Side-chain swaps in a minibinder against a heavy metal transport/detoxification protein

The target is a heavy metal transport/detoxification protein from Actinomycetes.

Target sequence: MLSSTPRTFIGSTTFTVTGMTCGHCQRAVAEEISAVDGVESVTVDPASGTVTVTADRPVDRADIAAAVDEAGYALVP

Starting binder sequence: SRRAFRRAVLRLFVLQLRELVRESRAREGVPKHEAYERIYELLRRSAEAREAMIREARRELGPEAEEVMREHLRALN

In silico complex, binder last:
């Protein structure tokens, strides 16, 4: 789907993840995202089901989506 | 640098975790998130499983990787 949203981001961007309500699934998502090149830190907010990703170099949003998918979840569009 | 080295150990942890999850899904027929739950529980309960990951880290990245991997695994508790 074509989007006007930039493909990459730097600094802090918050993503909503479907179904991320358990402690181990939060950890799995955070660890997969942390392994993406350019990601400096990841903060999970279990109450809102969101992750805040801080990038110190440009990071492709598709790489975040793939990391979340690898952990067994999906980003909310 | 030390930061880059710690990221390399994290990537190795994530790759080993993915492999264990894949095997669990093939054997047990569960969704990805449940397989992650089971593997995290295994790593928490089994010193043998943790030591296997630590040995792989040493083999791949040298002796300094052992403590970094132990640190990751200790945080499971």
């Amino acid at each position: 789907m074509l989007s006007s949203t930039p493909r990459t981001f730097i600094g802090s961007t918050t993503f909503t993840v479907t179904g991320m309500t358990c402690g181990h699934c939060q950890r799995a998502v955070a660890e997969e995202i942390s392994a993406v090149d350019g990601v400096e830190s990841v903060t999970v907010d279990p109450a809102s089901g969101t992750v805040t990703v801080t990038a110190d170099r440009p990071v492709d949003r598709a790489d975040i989506a793939a990391a979340v998918d690898e952990a067994g979840y999906a980003l909310v569009p | 640098s030390r930061r880059a080295f710690r990221r390399a150990v994290l990537r190795l942890f994530v790759l080993q975790l993915r492999e264990l999850v894949r095997e669990s899904r093939a054997r047990e027929g569960v969704p990805k998130h449940e397989a992650y739950e089971r593997i995290y529980e295994l790593l928490r309960r089994s010193a043998e499983a943790r030591e296997a990951m630590i040995r792989e880290a040493r083999r791949e990245l040298g002796p300094e990787a052992e403590e970094v991997m132990r640190e990751h695994l200790r945080a499971l508790n």

All structures and binding outcomes here are computed predictions, untested by experiment.

1. Q: Does swapping binder Tyr40 to Ala reduce affinity for the target? A: Yes, it reduces predicted affinity. The swap strips an aromatic ring from helix 2, but neither version can be placed reliably on the target, so no contact explains the loss. The starting design remains the incumbent, the best so far.

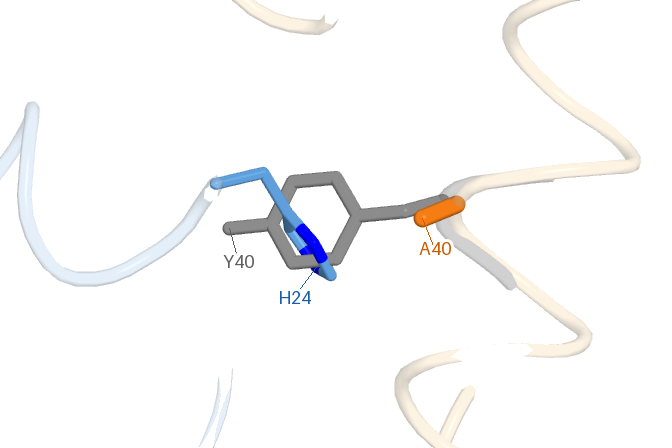
Tyr40 to Ala near target His24, with the old binder laid onto the new pose, the old side chain gray, the new one orange and the target residue blue. The close-ups each come from a single predicted structure, whose polar contacts are dashed; the description keeps to bonds found in a majority of the models.

2. Q: How should the Arg18 to Ala variant rank against the incumbent? A: Below it in predicted binding, so Arg18 stays. Helix 1 loses a long, positive side chain, though with both placements uncertain the cause is open.

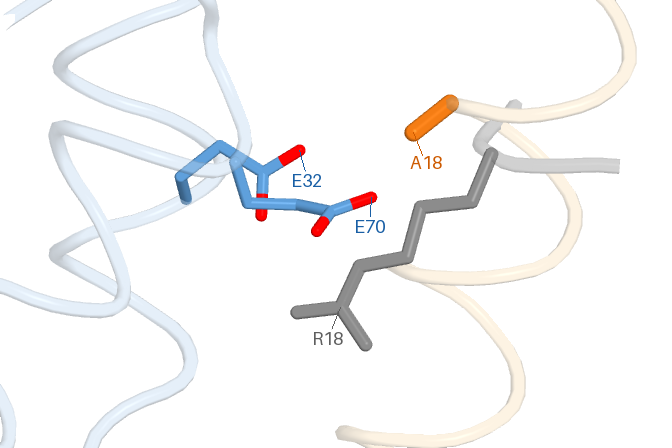
Arg18 to Ala, with target Glu32 and Glu70.

3. Q: Does Arg3 to His raise, lower or preserve binding? A: It roughly preserves predicted binding. With either residue at this early position in helix 1, the binder has no dependable placement, and the incumbent stands.

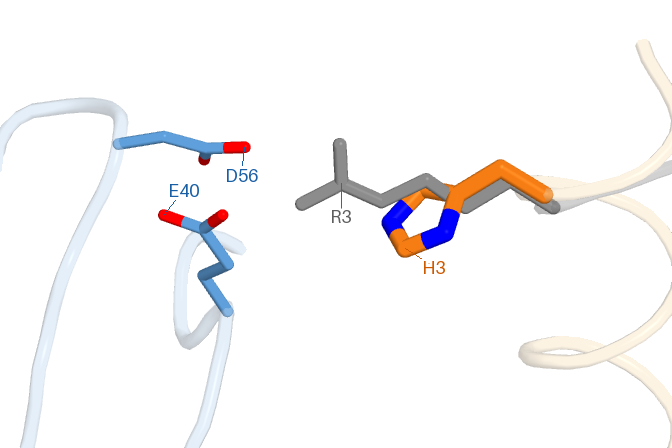
Arg3 to His, with target Glu40 and Asp56.

4. Q: How does Tyr36 to Arg stack up against the incumbent? A: Far ahead in predicted binding. The binder now settles into a credible position, where Arg36, on helix 2, lies against target Ala28 and Glu32 and forms salt bridges with Glu31 and Glu32. Arginine spreads its positive charge over a broad tip, which plausibly anchors it between these neighbouring acids as neutral tyrosine cannot. This variant becomes the incumbent.

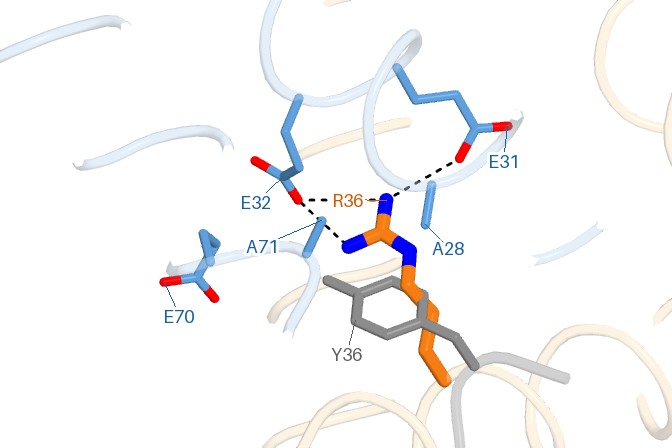
Tyr36 to Arg, with target Ala28, Glu31, Glu32, Glu70 and Ala71.

5. Q: Does Glu37 to His reduce affinity? A: No, it raises predicted affinity. On helix 2, Glu37 touches and hydrogen-bonds to target His24, and histidine keeps the touch without the bond. Elsewhere, binder Arg11 gains contact with target Ala35 and a hydrogen bond to its backbone. That may account for the gain, as may shedding a negative charge near an acidic surface. His37 is carried forward.

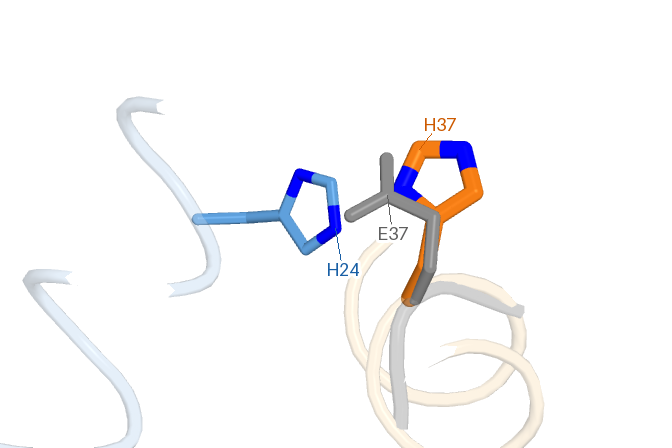
Glu37 to His, with target His24.

6. Q: Where should Arg18 to Glu rank against the incumbent? A: Far below it in modelled binding. In the incumbent, Arg18 rests against target Glu32 and Glu70 and forms a salt bridge with Glu32. With glutamate, the binder no longer has a reliable placement, probably because an acid now faces other acids. Arg18 stays.

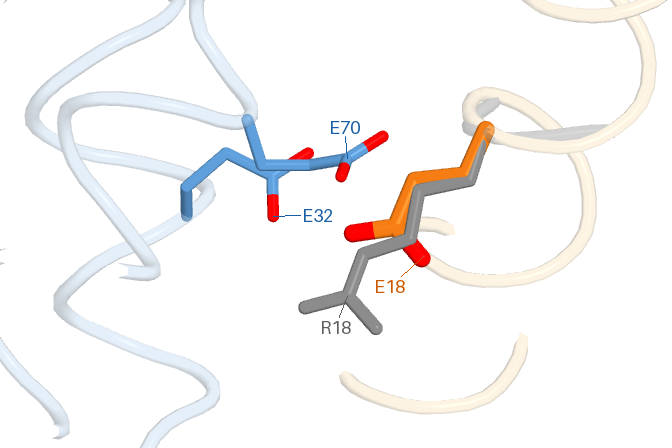
Arg18 to Glu, with the variant laid onto the earlier design's pose beside target Glu32 and Glu70.

7. Q: Is binding raised, lowered or preserved by Tyr40 to Phe? A: Predicted binding is sharply lowered. Tyr40 nestles among target His24, Arg27, Ala28 and Glu31, hydrogen-bonding to Glu31 and the backbone of Ala28. Phenylalanine keeps the ring but lacks the hydroxyl, and the binder's position becomes uncertain. The hydroxyl's bonds therefore seem important, and Tyr40 is retained.

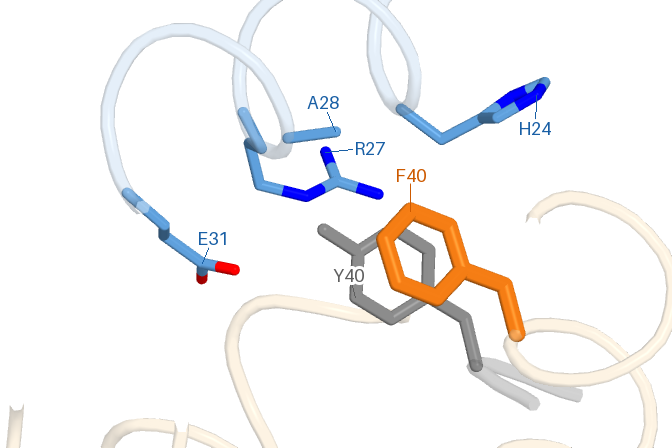
Tyr40 to Phe, with target His24, Arg27, Ala28 and Glu31.

8. Q: How does Phe13 to Tyr compare with the incumbent? A: It comes out ahead in predicted binding. Phe13, on helix 1, only grazes target Glu31, whereas tyrosine sits against it and makes a hydrogen bond. The added hydroxyl apparently gives the acid a partner that a bare ring cannot supply. Tyr13 joins Arg36 and His37 in the incumbent.

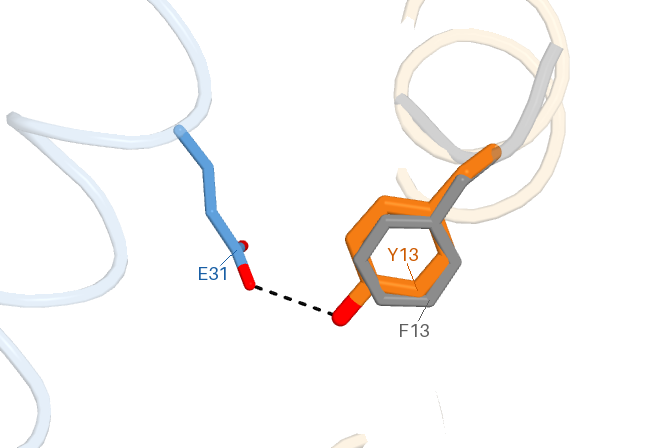
Phe13 to Tyr, with target Glu31.

9. Q: Does Ser24 to Val weaken binding? A: No, it leaves predicted binding about as it is. Neither the small polar residue nor the branched hydrophobic one keeps in touch with the target from this spot on helix 1, which probably explains the indifference. The swap is not kept.

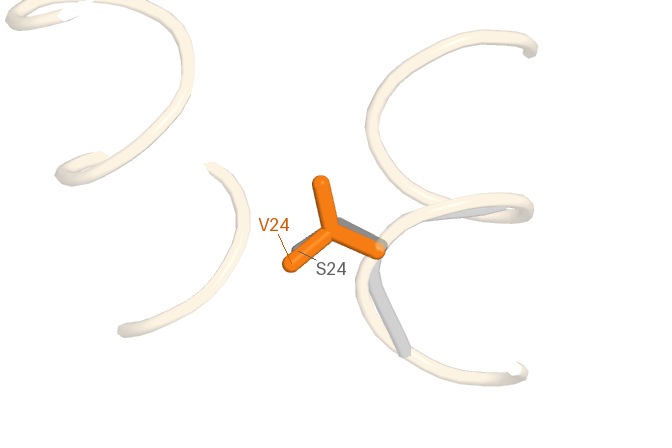
Ser24 to Val, with no target residue close enough to draw.

10. Q: How should Arg18 to Lys be ranked against the incumbent? A: Below it in computed binding. Lysine still lies against target Glu32 and Glu70, but the salt bridge to Glu32 is gone. Together with rounds 2 and 6, this suggests that the position needs arginine's reach and forked tip as well as its charge. The incumbent holds.

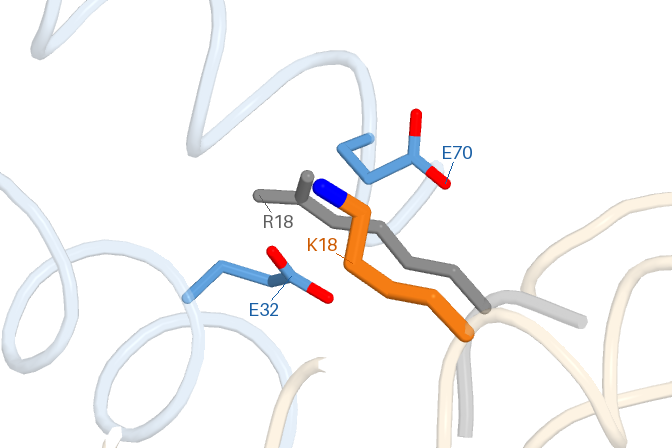
Arg18 to Lys, with target Glu32 and Glu70.

11. Q: Does Glu41 to Asn raise, lower or preserve binding? A: It more or less preserves modelled binding. Glu41, on helix 2, merely brushes target His24, and the shorter, neutral asparagine makes no lasting contact. There seems to be little to lose here, and Glu41 stays.

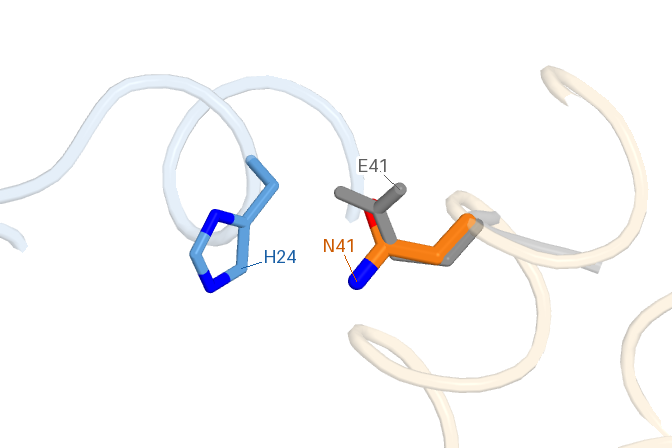
Glu41 to Asn, with target His24.

12. Q: How does Lys32 to Tyr stack up against the incumbent? A: Far behind in predicted binding. From helix 2, binder Lys32 forms salt bridges with target Asp69 and Glu70, hydrogen-bonds to the Asp69 backbone and leans on Glu70 and Gly72. Tyrosine touches target Glu70 and Ala71 and bonds to the Glu70 backbone, which apparently cannot make up for the lost charge pairing. Lys32 remains.

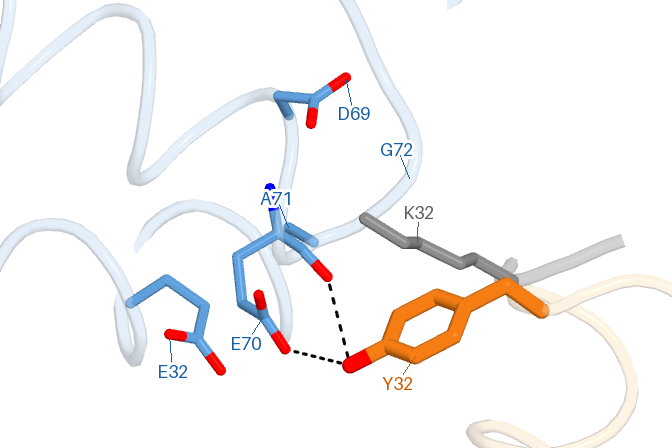
Lys32 to Tyr, with target Glu32, Asp69, Glu70, Ala71 and Gly72.

13. Q: Does Leu17 to Lys reduce affinity? A: Yes, predicted affinity falls steeply. Leu17, on helix 1, hardly reaches target Glu31, while lysine forms a salt bridge with it. Binder Arg36 also gains hydrogen bonds to target Tyr73 and the Ala71 backbone. However, binder Lys32 loses its salt bridge and close fit with target Glu70, along with its bond to the Asp69 backbone. The new pairing may rearrange the interface at the expense of more valuable contacts, and the swap is dropped.

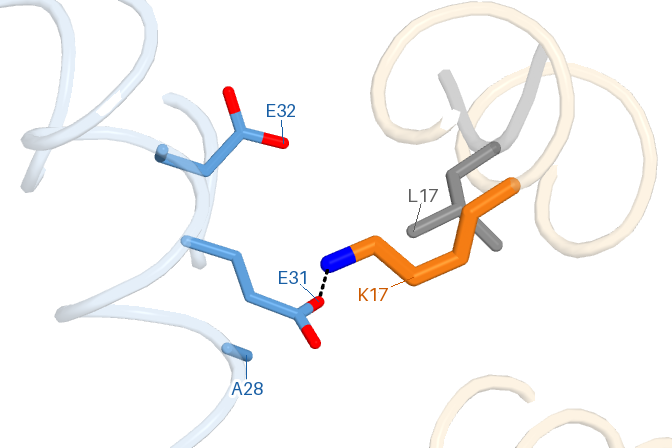
Leu17 to Lys, with target Ala28, Glu31 and Glu32.

14. Q: Where does Tyr40 to Arg rank against the incumbent? A: Far below it in expected binding. Arginine forms a salt bridge with target Glu31 but presses against the similarly charged Arg27 and gives up tyrosine's contacts with His24 and Ala28. Binder Tyr13 also loses its hold on target Glu31, and binder Arg7 its bond to the backbone of target Ser34. With alanine and phenylalanine also faring worse, the site appears to favor a neutral ring bearing a hydroxyl. Tyr40 stays.

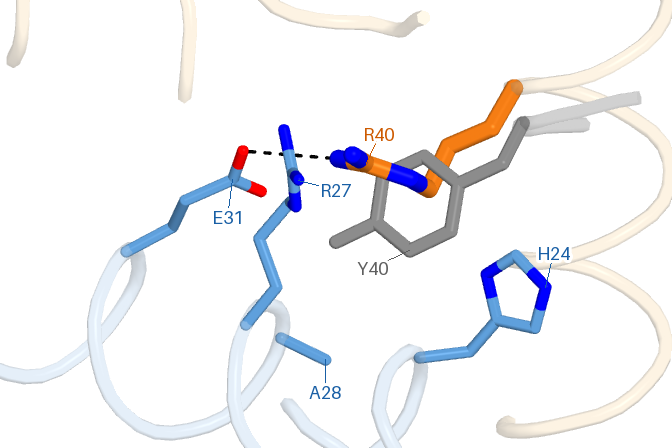
Tyr40 to Arg, with target His24, Arg27, Ala28 and Glu31.

15. Q: Is binding raised, lowered or preserved by Lys32 to Gln? A: Computed binding is greatly lowered. Glutamine offers only a hydrogen bond to the backbone of target Glu70, in place of lysine's salt bridges to Asp69 and Glu70. Binder Arg36 also gains a bond to that backbone but loses its salt bridge with target Glu31. As in round 12, the missing positive charge is the likely cause, and the incumbent is unchanged.

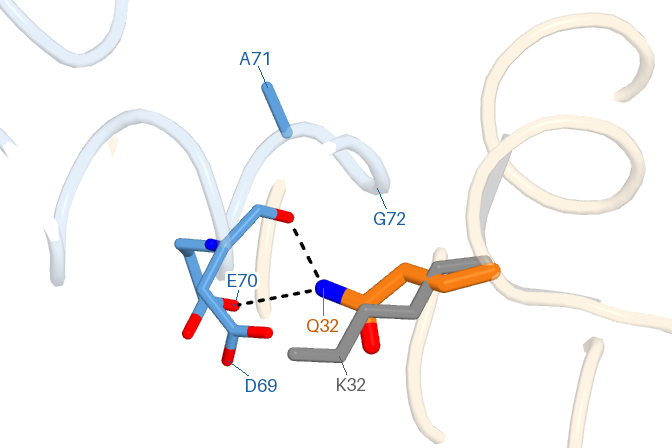
Lys32 to Gln, with target Asp69, Glu70, Ala71 and Gly72.

16. Q: How does Arg36 to Tyr measure up against the incumbent? A: Far behind in predicted binding. Tyrosine touches target Ala28 and Ala71 and hydrogen-bonds to Glu32, but arginine's salt bridges to Glu31 and Glu32 vanish, and binder Lys32 loses its grip on target Glu70. New hydrogen bonds, from binder Glu41 to target His24 and from the binder's His72 backbone to target Arg27, do not compensate. The charge seems to matter even with Tyr13 and His37 present, and Arg36 is kept.

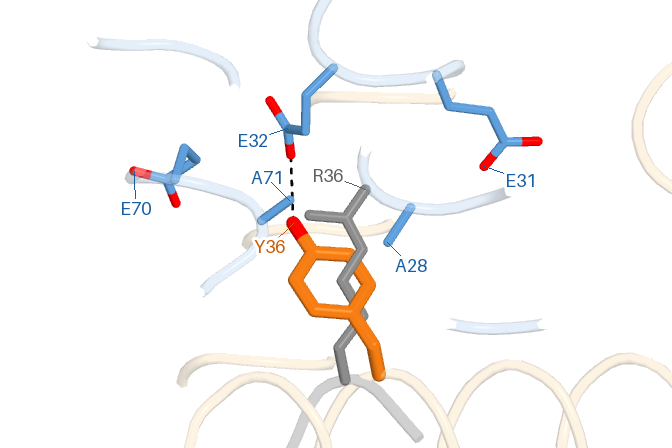
Arg36 to Tyr, with target Ala28, Glu31, Glu32, Glu70 and Ala71.

The best design overall carries Phe13 to Tyr, Tyr36 to Arg and Glu37 to His, and is predicted to bind far better than the start.

Final sequence: SRRAFRRAVLRLYVLQLRELVRESRAREGVPKHEARHRIYELLRRSAEAREAMIREARRELGPEAEEVMREHLRALN

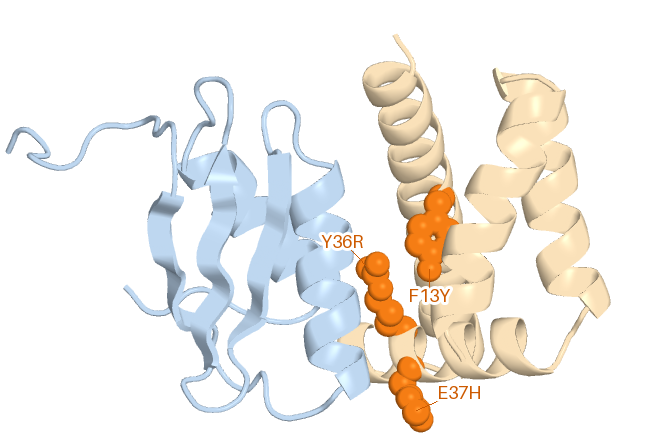
The whole final complex, with the target pale blue, the binder pale orange, and binder Tyr13, Arg36 and His37 as orange spheres.

What does this target want from a binder? The predictions favor well-placed positive charges facing its acids: Arg36 at target Glu31 and Glu32, Arg18 at target Glu32, and Lys32 at target Asp69 and Glu70. They also favor tyrosines at binder positions 13 and 40, hydrogen-bonding to target Glu31, and histidine over glutamate at 37, beside target His24. Binder Arg7, Leu10, Val14, His33, Ala75 and Leu76 complete the modelled interface, though no round tests them.

The predictions disfavor the neutral replacements tried at binder positions 32 and 36, an acid, alanine or even lysine at 18, and removing the hydroxyl or adding a positive charge at 40. Lysine at 17 is also best avoided, since an extra salt bridge can come with weaker predicted binding when established contacts give way.